Side-chain swaps in a nanobody against an ArsR family regulator

The target was an ArsR family transcriptional regulator from Alphaproteobacteria.

Target sequence: MRQAVTQEELEEAAGMFAALADPARLKILLRLGPGEMSVSDLTDALGEKLTTVSARLKVLYGARLVGRMRRGKQVFYHLADDHVMALVASAVDHACEDH

Starting nanobody, numbered sequentially along the chain: EVQLVESGGGLVQPGGSLRLSCAASGRTSILKTMAWFRQAPGQEREFVAGINLASGTTLYADSVRGRFTNSRDNSKNTLYLQMNSLRAEDTAVYYCAASFLKLGRYYGDPELYFYWGQGTLVTVSS

A model of the two together, with the target as the first chain:
């Protein structure tokens, strides 16, 4: 018999939703849909300051919504997996439905 | 990743016809919406025609309704724009765009399309 969802699993899920509860962070996740981006690529795409985008990425990384890899002096971010893409897309699709 | 490549642009006389093609490749299964946009010199990118990939529902800008037809082949990997009764004001670079979102009423917002082709030039001139 499968055991119930653990308290730790519920807390991790709640933390992911807390990190998603911000339009600016949602925009970052949408921009990462096509593939990985550096912080400078994201600042150009969003029209935001580098320090602001970096702070938002830090929150998303801590919530395991994005991963990152270093390439030389630059760090590139990507969505953690397809589940993150599906989650964000479902929420935006729902919000964009008619009344 | 998704790549879009347009073709079929060129020079045509007013009243003439052209058919544009957009070949989609890569991870196309994630796509929910595709569309054509156009941009004339000195103007912002303008929605032309869109299609919901699941339902097949097509939408058109008022300026092209009745003259342009959006369609796709059976594979769903190629989007076509049949342009008839072309006018000088249709002169623009035409872009194929795609989204992993359904978009609903926001189908005309280019910021919600995350994959773009390089564009194909259509010139309508006598």
């Amino acid at each position: 018999m499968r055991q119930a969802v653990t308290q730790e699993e519920l807390e991790e899920a709640a933390g992911m939703f807390a990190a998603l509860a911000d339009p600016a962070r949602l925009k970052i996740l949408l921009r990462l849909g096509p593939g990985e981006m550096s912080v400078s690529d994201l600042t150009d795409a969003l029209g935001e300051k580098l320090t602001t985008v970096s702070a938002r990425l830090k929150v998303l990384y801590g919530a395991r919504l994005v991963g990152r890899m270093r390439r030389g002096k630059q760090v590139f971010y990507h969505l953690a997996d397809d589940h993150v893409m599906a989650l964000v897309a479902s929420a935006v699709d729902h919000a964009c439905e008619d009344h | 990743e998704v790549q879009l490549v347009e073709s079929g642009g060129g020079l045509v006389q007013p009243g003439g016809s052209l058919r544009l093609s957009c070949a989609a490749s890569g991870r196309t299964s994630i796509l929910k919406t595709m569309a054509w946009f156009r941009q004339a010199p000195g103007q912002e990118r303008e929605f032309v025609a869109g299609i919901n990939l699941a339902s097949g529902t097509t939408l058109y800008a008022d300026s092209v309704r009745g003259r342009f037809t959006n369609s796709r082949d059976n594979s769903k990997n190629t989007l076509y724009l049949q342009m008839n009764s072309l006018r000088a004001e249709d002169t623009a670079v035409y872009y194929c765009a795609a989204s992993f979102l359904k978009l609903g009423r926001y189908y005309g917002d280019p910021e919600l399309y995350f994959y773009w082709g390089q564009g194909t030039l259509v010139t309508v001139s006598s």

All the structures and binding effects described here were predicted by computer, and none was measured in a lab.

1. The first variant made the swap G104F in the nanobody's CDR3 loop, and predicted affinity was higher than for the starting design. Gly104 had only grazed the target's Cys96, whereas the phenylalanine ring lay against Asp93, Cys96 and Glu97 along a target helix. Glycine has no side chain, so the ring probably helped by covering surface that had been left open. This variant became the template, the design on which further swaps were made.

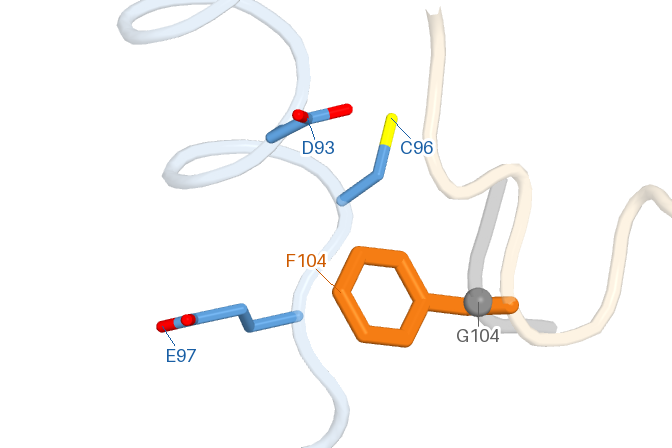
G104F beside the target's Asp93, Cys96 and Glu97, with the old side chain in gray, the new one in orange and target residues in blue. Throughout, dashed lines are the polar contacts of just the one model drawn; only those that persist from model to model count as bonds in the text.

2. A54S in CDR2 was combined with K102L, G108P and E111D in CDR3. Predicted affinity was far lower, and the template stayed. In the template, Lys102 rested against the target's Asp93 and hydrogen-bonded to it through the backbone, Glu111 brushed the target's Arg31, and Ala54 and Gly108 had no lasting contacts. The variant could not be placed reliably on the target, and no single swap could be blamed.

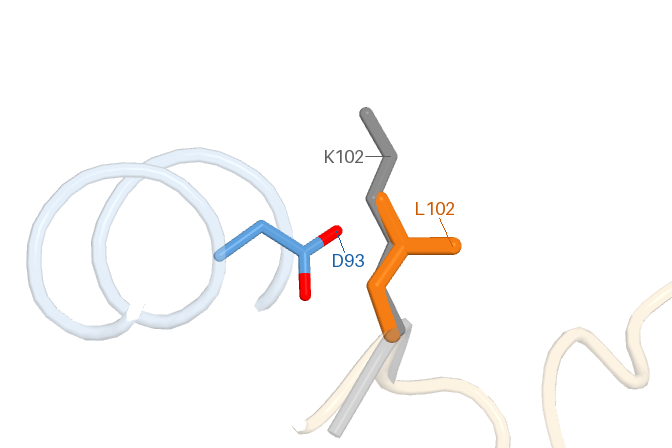
K102L and the target's Asp93.

3. Four CDR3 swaps, K102H, L103F, E111L and F114Y, were together predicted to be very harmful and were dropped. Lys102 and, more faintly, Leu103 had touched the target's Asp93, Glu111 had just reached its Arg31, and Phe114 had sat on its Leu30 and Pro34. The set thus altered two separate patches of the interface, but with no dependable model of the complex, the source of the damage was unclear.

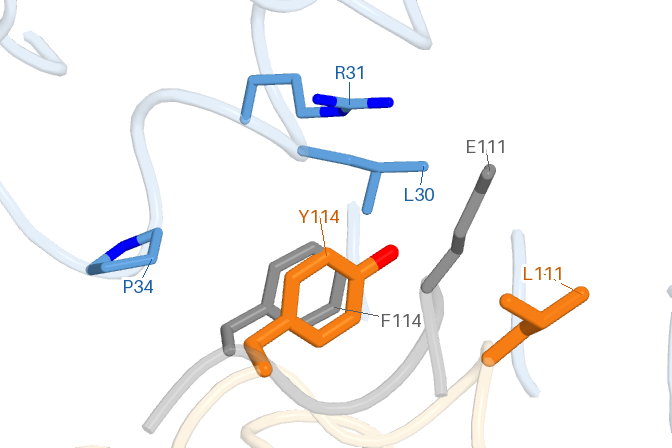
F114Y and E111L with the target's Leu30, Arg31 and Pro34.

4. I30T, in CDR1, was predicted to be harmless but no improvement, so the template kept isoleucine. Ile30 had leaned on the target's Met85, and the smaller, more polar threonine made no stable contact. That hydrophobic touch apparently contributed little in this template.

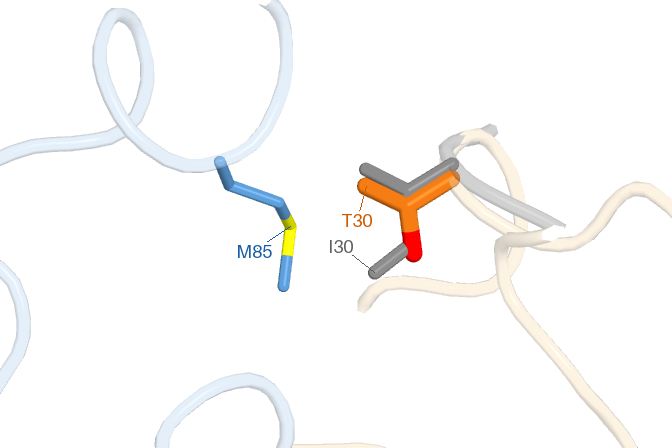
I30T near the target's Met85.

5. With R105V in CDR3, predicted affinity was lower. Arg105 had formed a salt bridge with the target's Asp98, while the short, uncharged valine found no steady partner. Losing the charge pair at this acidic stretch of the target was the likely cost, and arginine was retained.

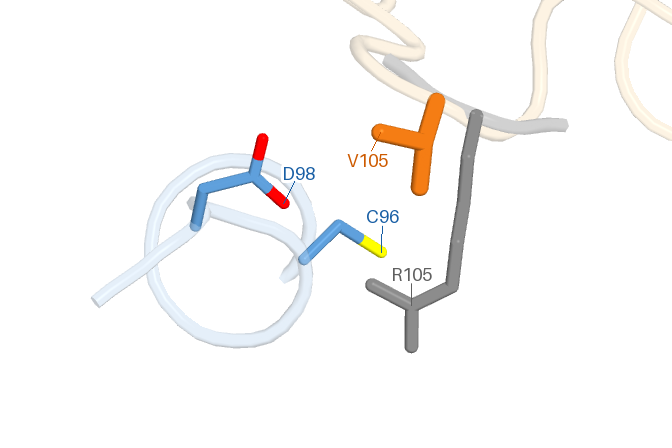
R105V with the target's Cys96 and Asp98.

6. The CDR3 swap F104L was predicted to be harmful. Phe104 had covered the target's Asp93, Cys96 and Glu97, but the leucine variant gave no trustworthy binding arrangement to compare with it. Since leucine is also hydrophobic, the result suggested that the size or flat shape of the ring mattered. The template kept Phe104.

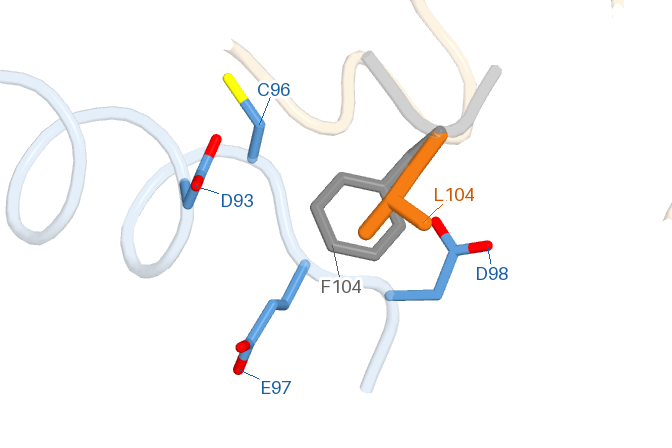
F104L alongside the target's Asp93, Cys96, Glu97 and Asp98.

7. K102L was tried alone in CDR3, and it lowered predicted affinity. Like lysine, leucine lay against the target's Asp93 and kept the backbone hydrogen bond to it, so the contacts did not explain the drop. Lysine stayed in the template.

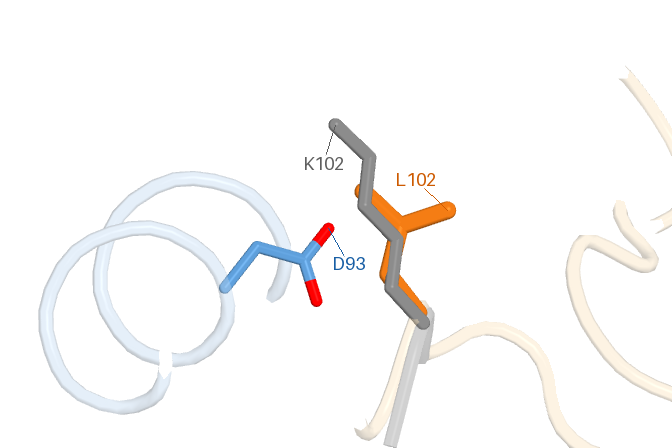
K102L next to the target's Asp93.

8. This variant joined T58L in CDR2 with F100Y, F104G and G108Y in CDR3, and predicted affinity was about unchanged. Returning to Gly104 gave up the ring's contacts, leaving a faint touch on the target's Cys96. Tyr100 kept phenylalanine's contacts with the target's Leu30 and Gly33, reached Met85 and Ala89 as well, and hydrogen-bonded to the backbone of that same Leu30. Nanobody positions 58 and 108 had no stable contacts before or after. Elsewhere, Arg105 gained a hydrogen bond to the backbone of the target's Glu97, and Phe114 settled against the target's Arg31. These gains may have offset the lost ring, though no swap was isolated as the cause. The template was not replaced.

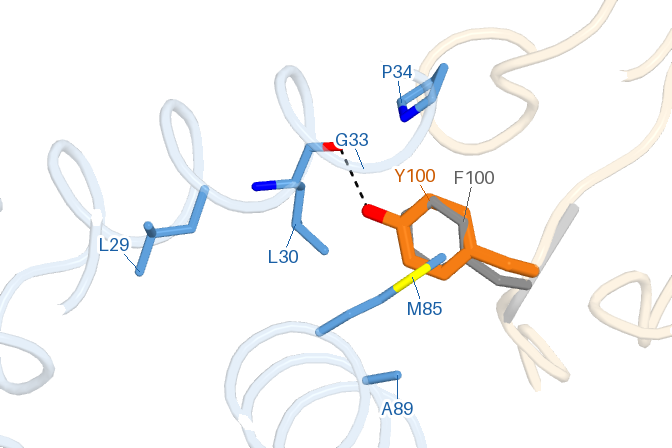
F100Y among the target's Leu29, Leu30, Gly33, Pro34, Met85 and Ala89.

9. I30P in CDR1 came with F100Y, E111D and Y115R in CDR3. The combination had a far lower predicted affinity and was set aside. In the template, Ile30 met the target's Met85, Phe100 its Leu30 and Gly33, and Tyr115 its Pro34, while Glu111 skimmed its Arg31. The variant's position on the target was too uncertain to show which of these contacts survived.

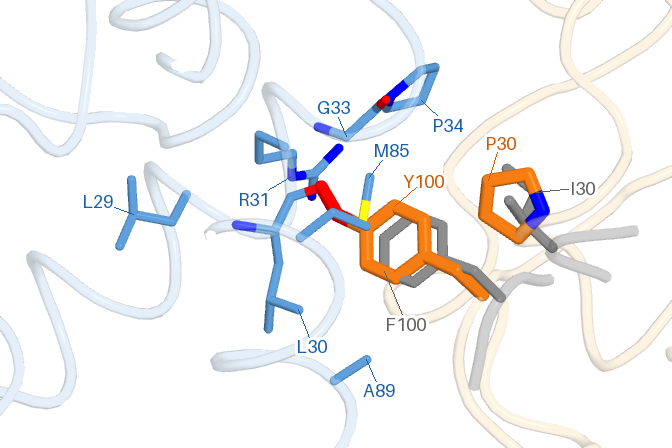
F100Y and I30P with target residues including Leu30, Gly33, Met85 and Ala89.

10. I30F in CDR1, plus E111D, F114L and Y115L in CDR3, was predicted to be very harmful, and the template stood. Both aromatic rings that had rested on the target's Pro34 were replaced, along with the residues beside its Met85 and Arg31. Aromatic rings often stack well on proline, but with four swaps and no reliable complex, the loss could not be assigned to them.

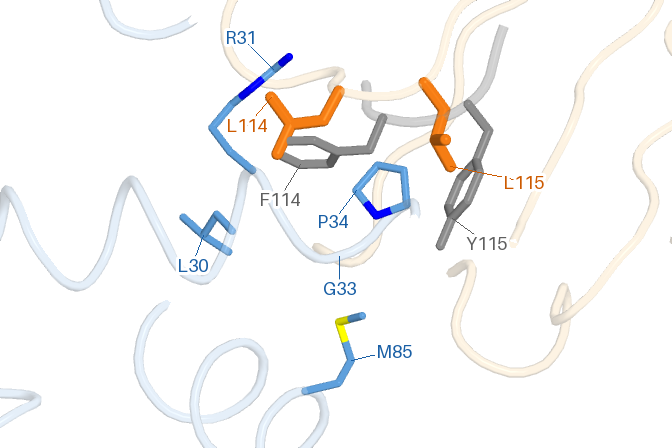
F114L and Y115L with the target's Leu30, Arg31, Gly33, Pro34 and Met85.

11. On its own, Y115R at the end of CDR3 made predicted affinity far lower. Tyr115 had lain against Pro34 in a target loop, and with arginine there no convincing complex emerged. A charged side chain was probably a poor match for the nonpolar proline ring. This swap could also have accounted for the drop in variant 9, and it was not kept.

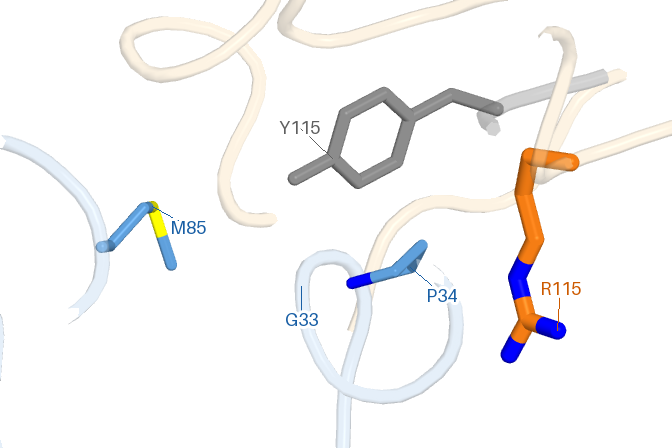
Y115R near the target's Gly33, Pro34 and Met85.

12. Next came K102R in CDR3, for which predicted affinity was lower. Arginine preserved the positive charge, the contact with the target's Asp93 and the backbone hydrogen bond, so the contacts again offered no explanation. Charge alone did not seem to be what favored lysine, which remained in place.

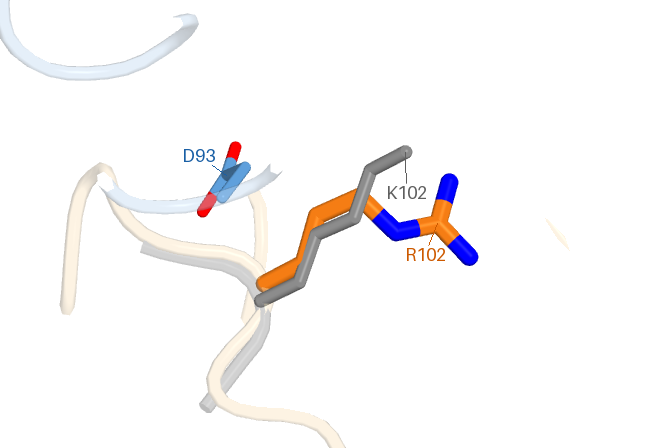
K102R beside the target's Asp93.

13. T58L in CDR2 was grouped with F100Y, K102A and F104G in CDR3, a set predicted to be harmful. As in variant 8, Tyr100 added a hydrogen bond to the backbone of the target's Leu30 and contacts with its Met85 and Ala89, Gly104 hardly reached its Cys96, and Leu58 had no steady partner. Ala102 kept lysine's contacts with the target's Asp93, and Arg105 gained hydrogen bonds to the target backbone at Cys96 and Glu97. This variant differed from variant 8 only in having Ala102 and lacking Tyr108. The other results at position 102 made the missing lysine the likelier cause, without proving it. The template stayed.

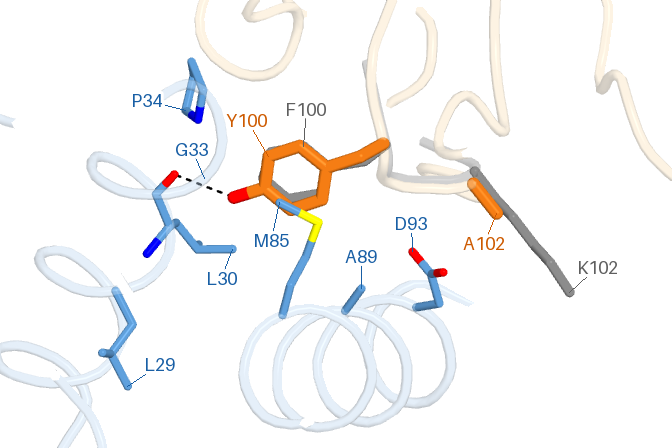
F100Y and K102A with target residues including Leu30, Gly33, Met85, Ala89 and Asp93.

14. I30L in CDR1, N52R in CDR2, and F114Y and Y115V in CDR3 were made together, and predicted affinity was far higher. The nanobody's new Leu30 kept the contact with the target's Met85 and extended to its Asp82. Tyr114 rested on the target's Arg31 as well as its Leu30 and Pro34. Val115 still met that proline, suggesting that a small nonpolar side chain could serve there, while Arg52, like the asparagine before it, made no lasting contact. Beyond the swaps, Phe100 traded the target's Leu30 for Pro34. The nanobody's N-terminus also joined in, with Glu1 against the target's Gly35 and Val2 forming a backbone-to-backbone hydrogen bond with Pro34. A closer fit around this target loop may have explained the gain, but no single swap could be credited. All four went into the new template.

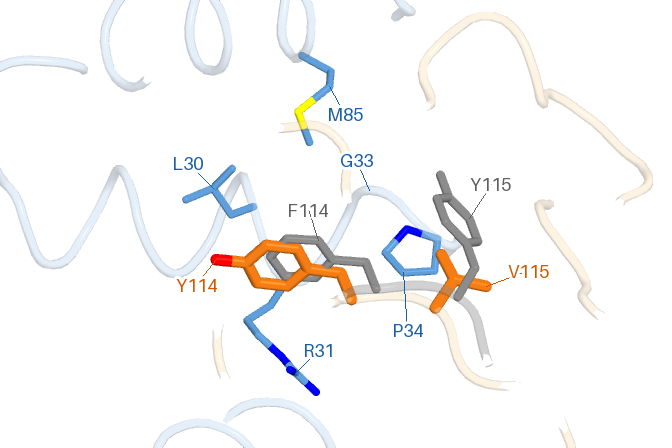
F114Y and Y115V with the target's Leu30, Arg31, Gly33, Pro34 and Met85.

15. L30F in CDR1, with F100P, L101G and L103R in CDR3, gave a far lower predicted affinity than the new template and was discarded. Phe100 had covered the target's Gly33, Pro34 and Met85, and Leu101 its Leu30, Ala89 and Val92. The nanobody's Leu30 had met the target's Asp82 and Met85, while Leu103 only grazed its Asp93. Stripping two large hydrophobic side chains from a nonpolar patch was a plausible cause, although there was no reliable complex to confirm it.

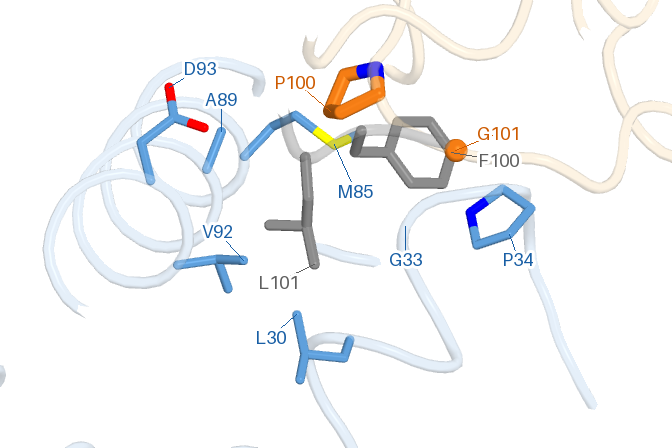
F100P and L101G with target residues including Leu30, Pro34, Met85, Ala89 and Val92.

16. L30K in CDR1 and F100Y, Y106L and Y114K in CDR3 were jointly predicted to be very harmful, leaving the template unchanged. Lysines replaced the nanobody's Leu30, which had touched the target's Asp82 and Met85, and Tyr114, which had covered the target's Leu30, Arg31 and Pro34. The Tyr106 ring on the target's Cys96 was also removed. Positive charge near Arg31 or against nonpolar surface may have been costly, but the variant could not be positioned with confidence and the swaps were not separated.

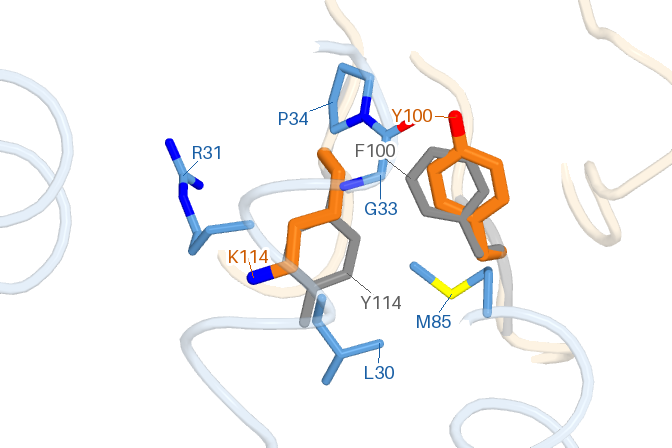
F100Y and Y114K, laid onto the template's pose, with the target's Leu30, Arg31, Gly33, Pro34 and Met85.

The best design overall was variant 14, which carried I30L, N52R, G104F, F114Y and Y115V. Its predicted affinity was far higher than that of the starting nanobody, and its interface was modelled with moderate confidence.

Final sequence: EVQLVESGGGLVQPGGSLRLSCAASGRTSLLKTMAWFRQAPGQEREFVAGIRLASGTTLYADSVRGRFTNSRDNSKNTLYLQMNSLRAEDTAVYYCAASFLKLFRYYGDPELYYVWGQGTLVTVSS

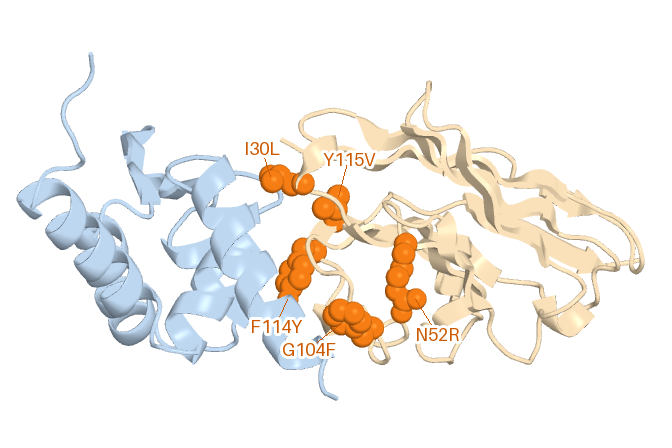
The whole final complex, with the target in pale blue, the nanobody in pale orange and the side chains that differ from the start as orange spheres.

The predictions favored a binder that covered this target's nonpolar surface mainly with CDR3. Phe100 and Leu101 lay across the patch formed by the target's Leu30, Gly33, Pro34, Met85, Ala89 and Val92. An aromatic residue at nanobody position 114 and an uncharged one at 115 suited the area around the target's Pro34. The best design used tyrosine and valine there, although they arrived together with Leu30 and Arg52 in the nanobody.

Along the target's acidic stretch from Asp93 to Asp98, the predictions preferred phenylalanine at position 104 over glycine or leucine, and lysine at 102 over leucine or arginine, with Tyr106 resting on the target's Cys96. Arginine was preferred to valine at 105, though its salt bridge was not among the final contacts. From CDR1, Arg27 and Lys32 paired with the target's Asp82 and Asp93, respectively, and were never varied.

The clearest thing to avoid was arginine at position 115, beside the target's proline. Combined swaps also argued, less directly, against shrinking positions 100 and 101 or placing lysines at 30 and 114. Overall, the predictions favored hydrophobic and aromatic side chains on the target's nonpolar patches, with positive charges kept near its aspartates.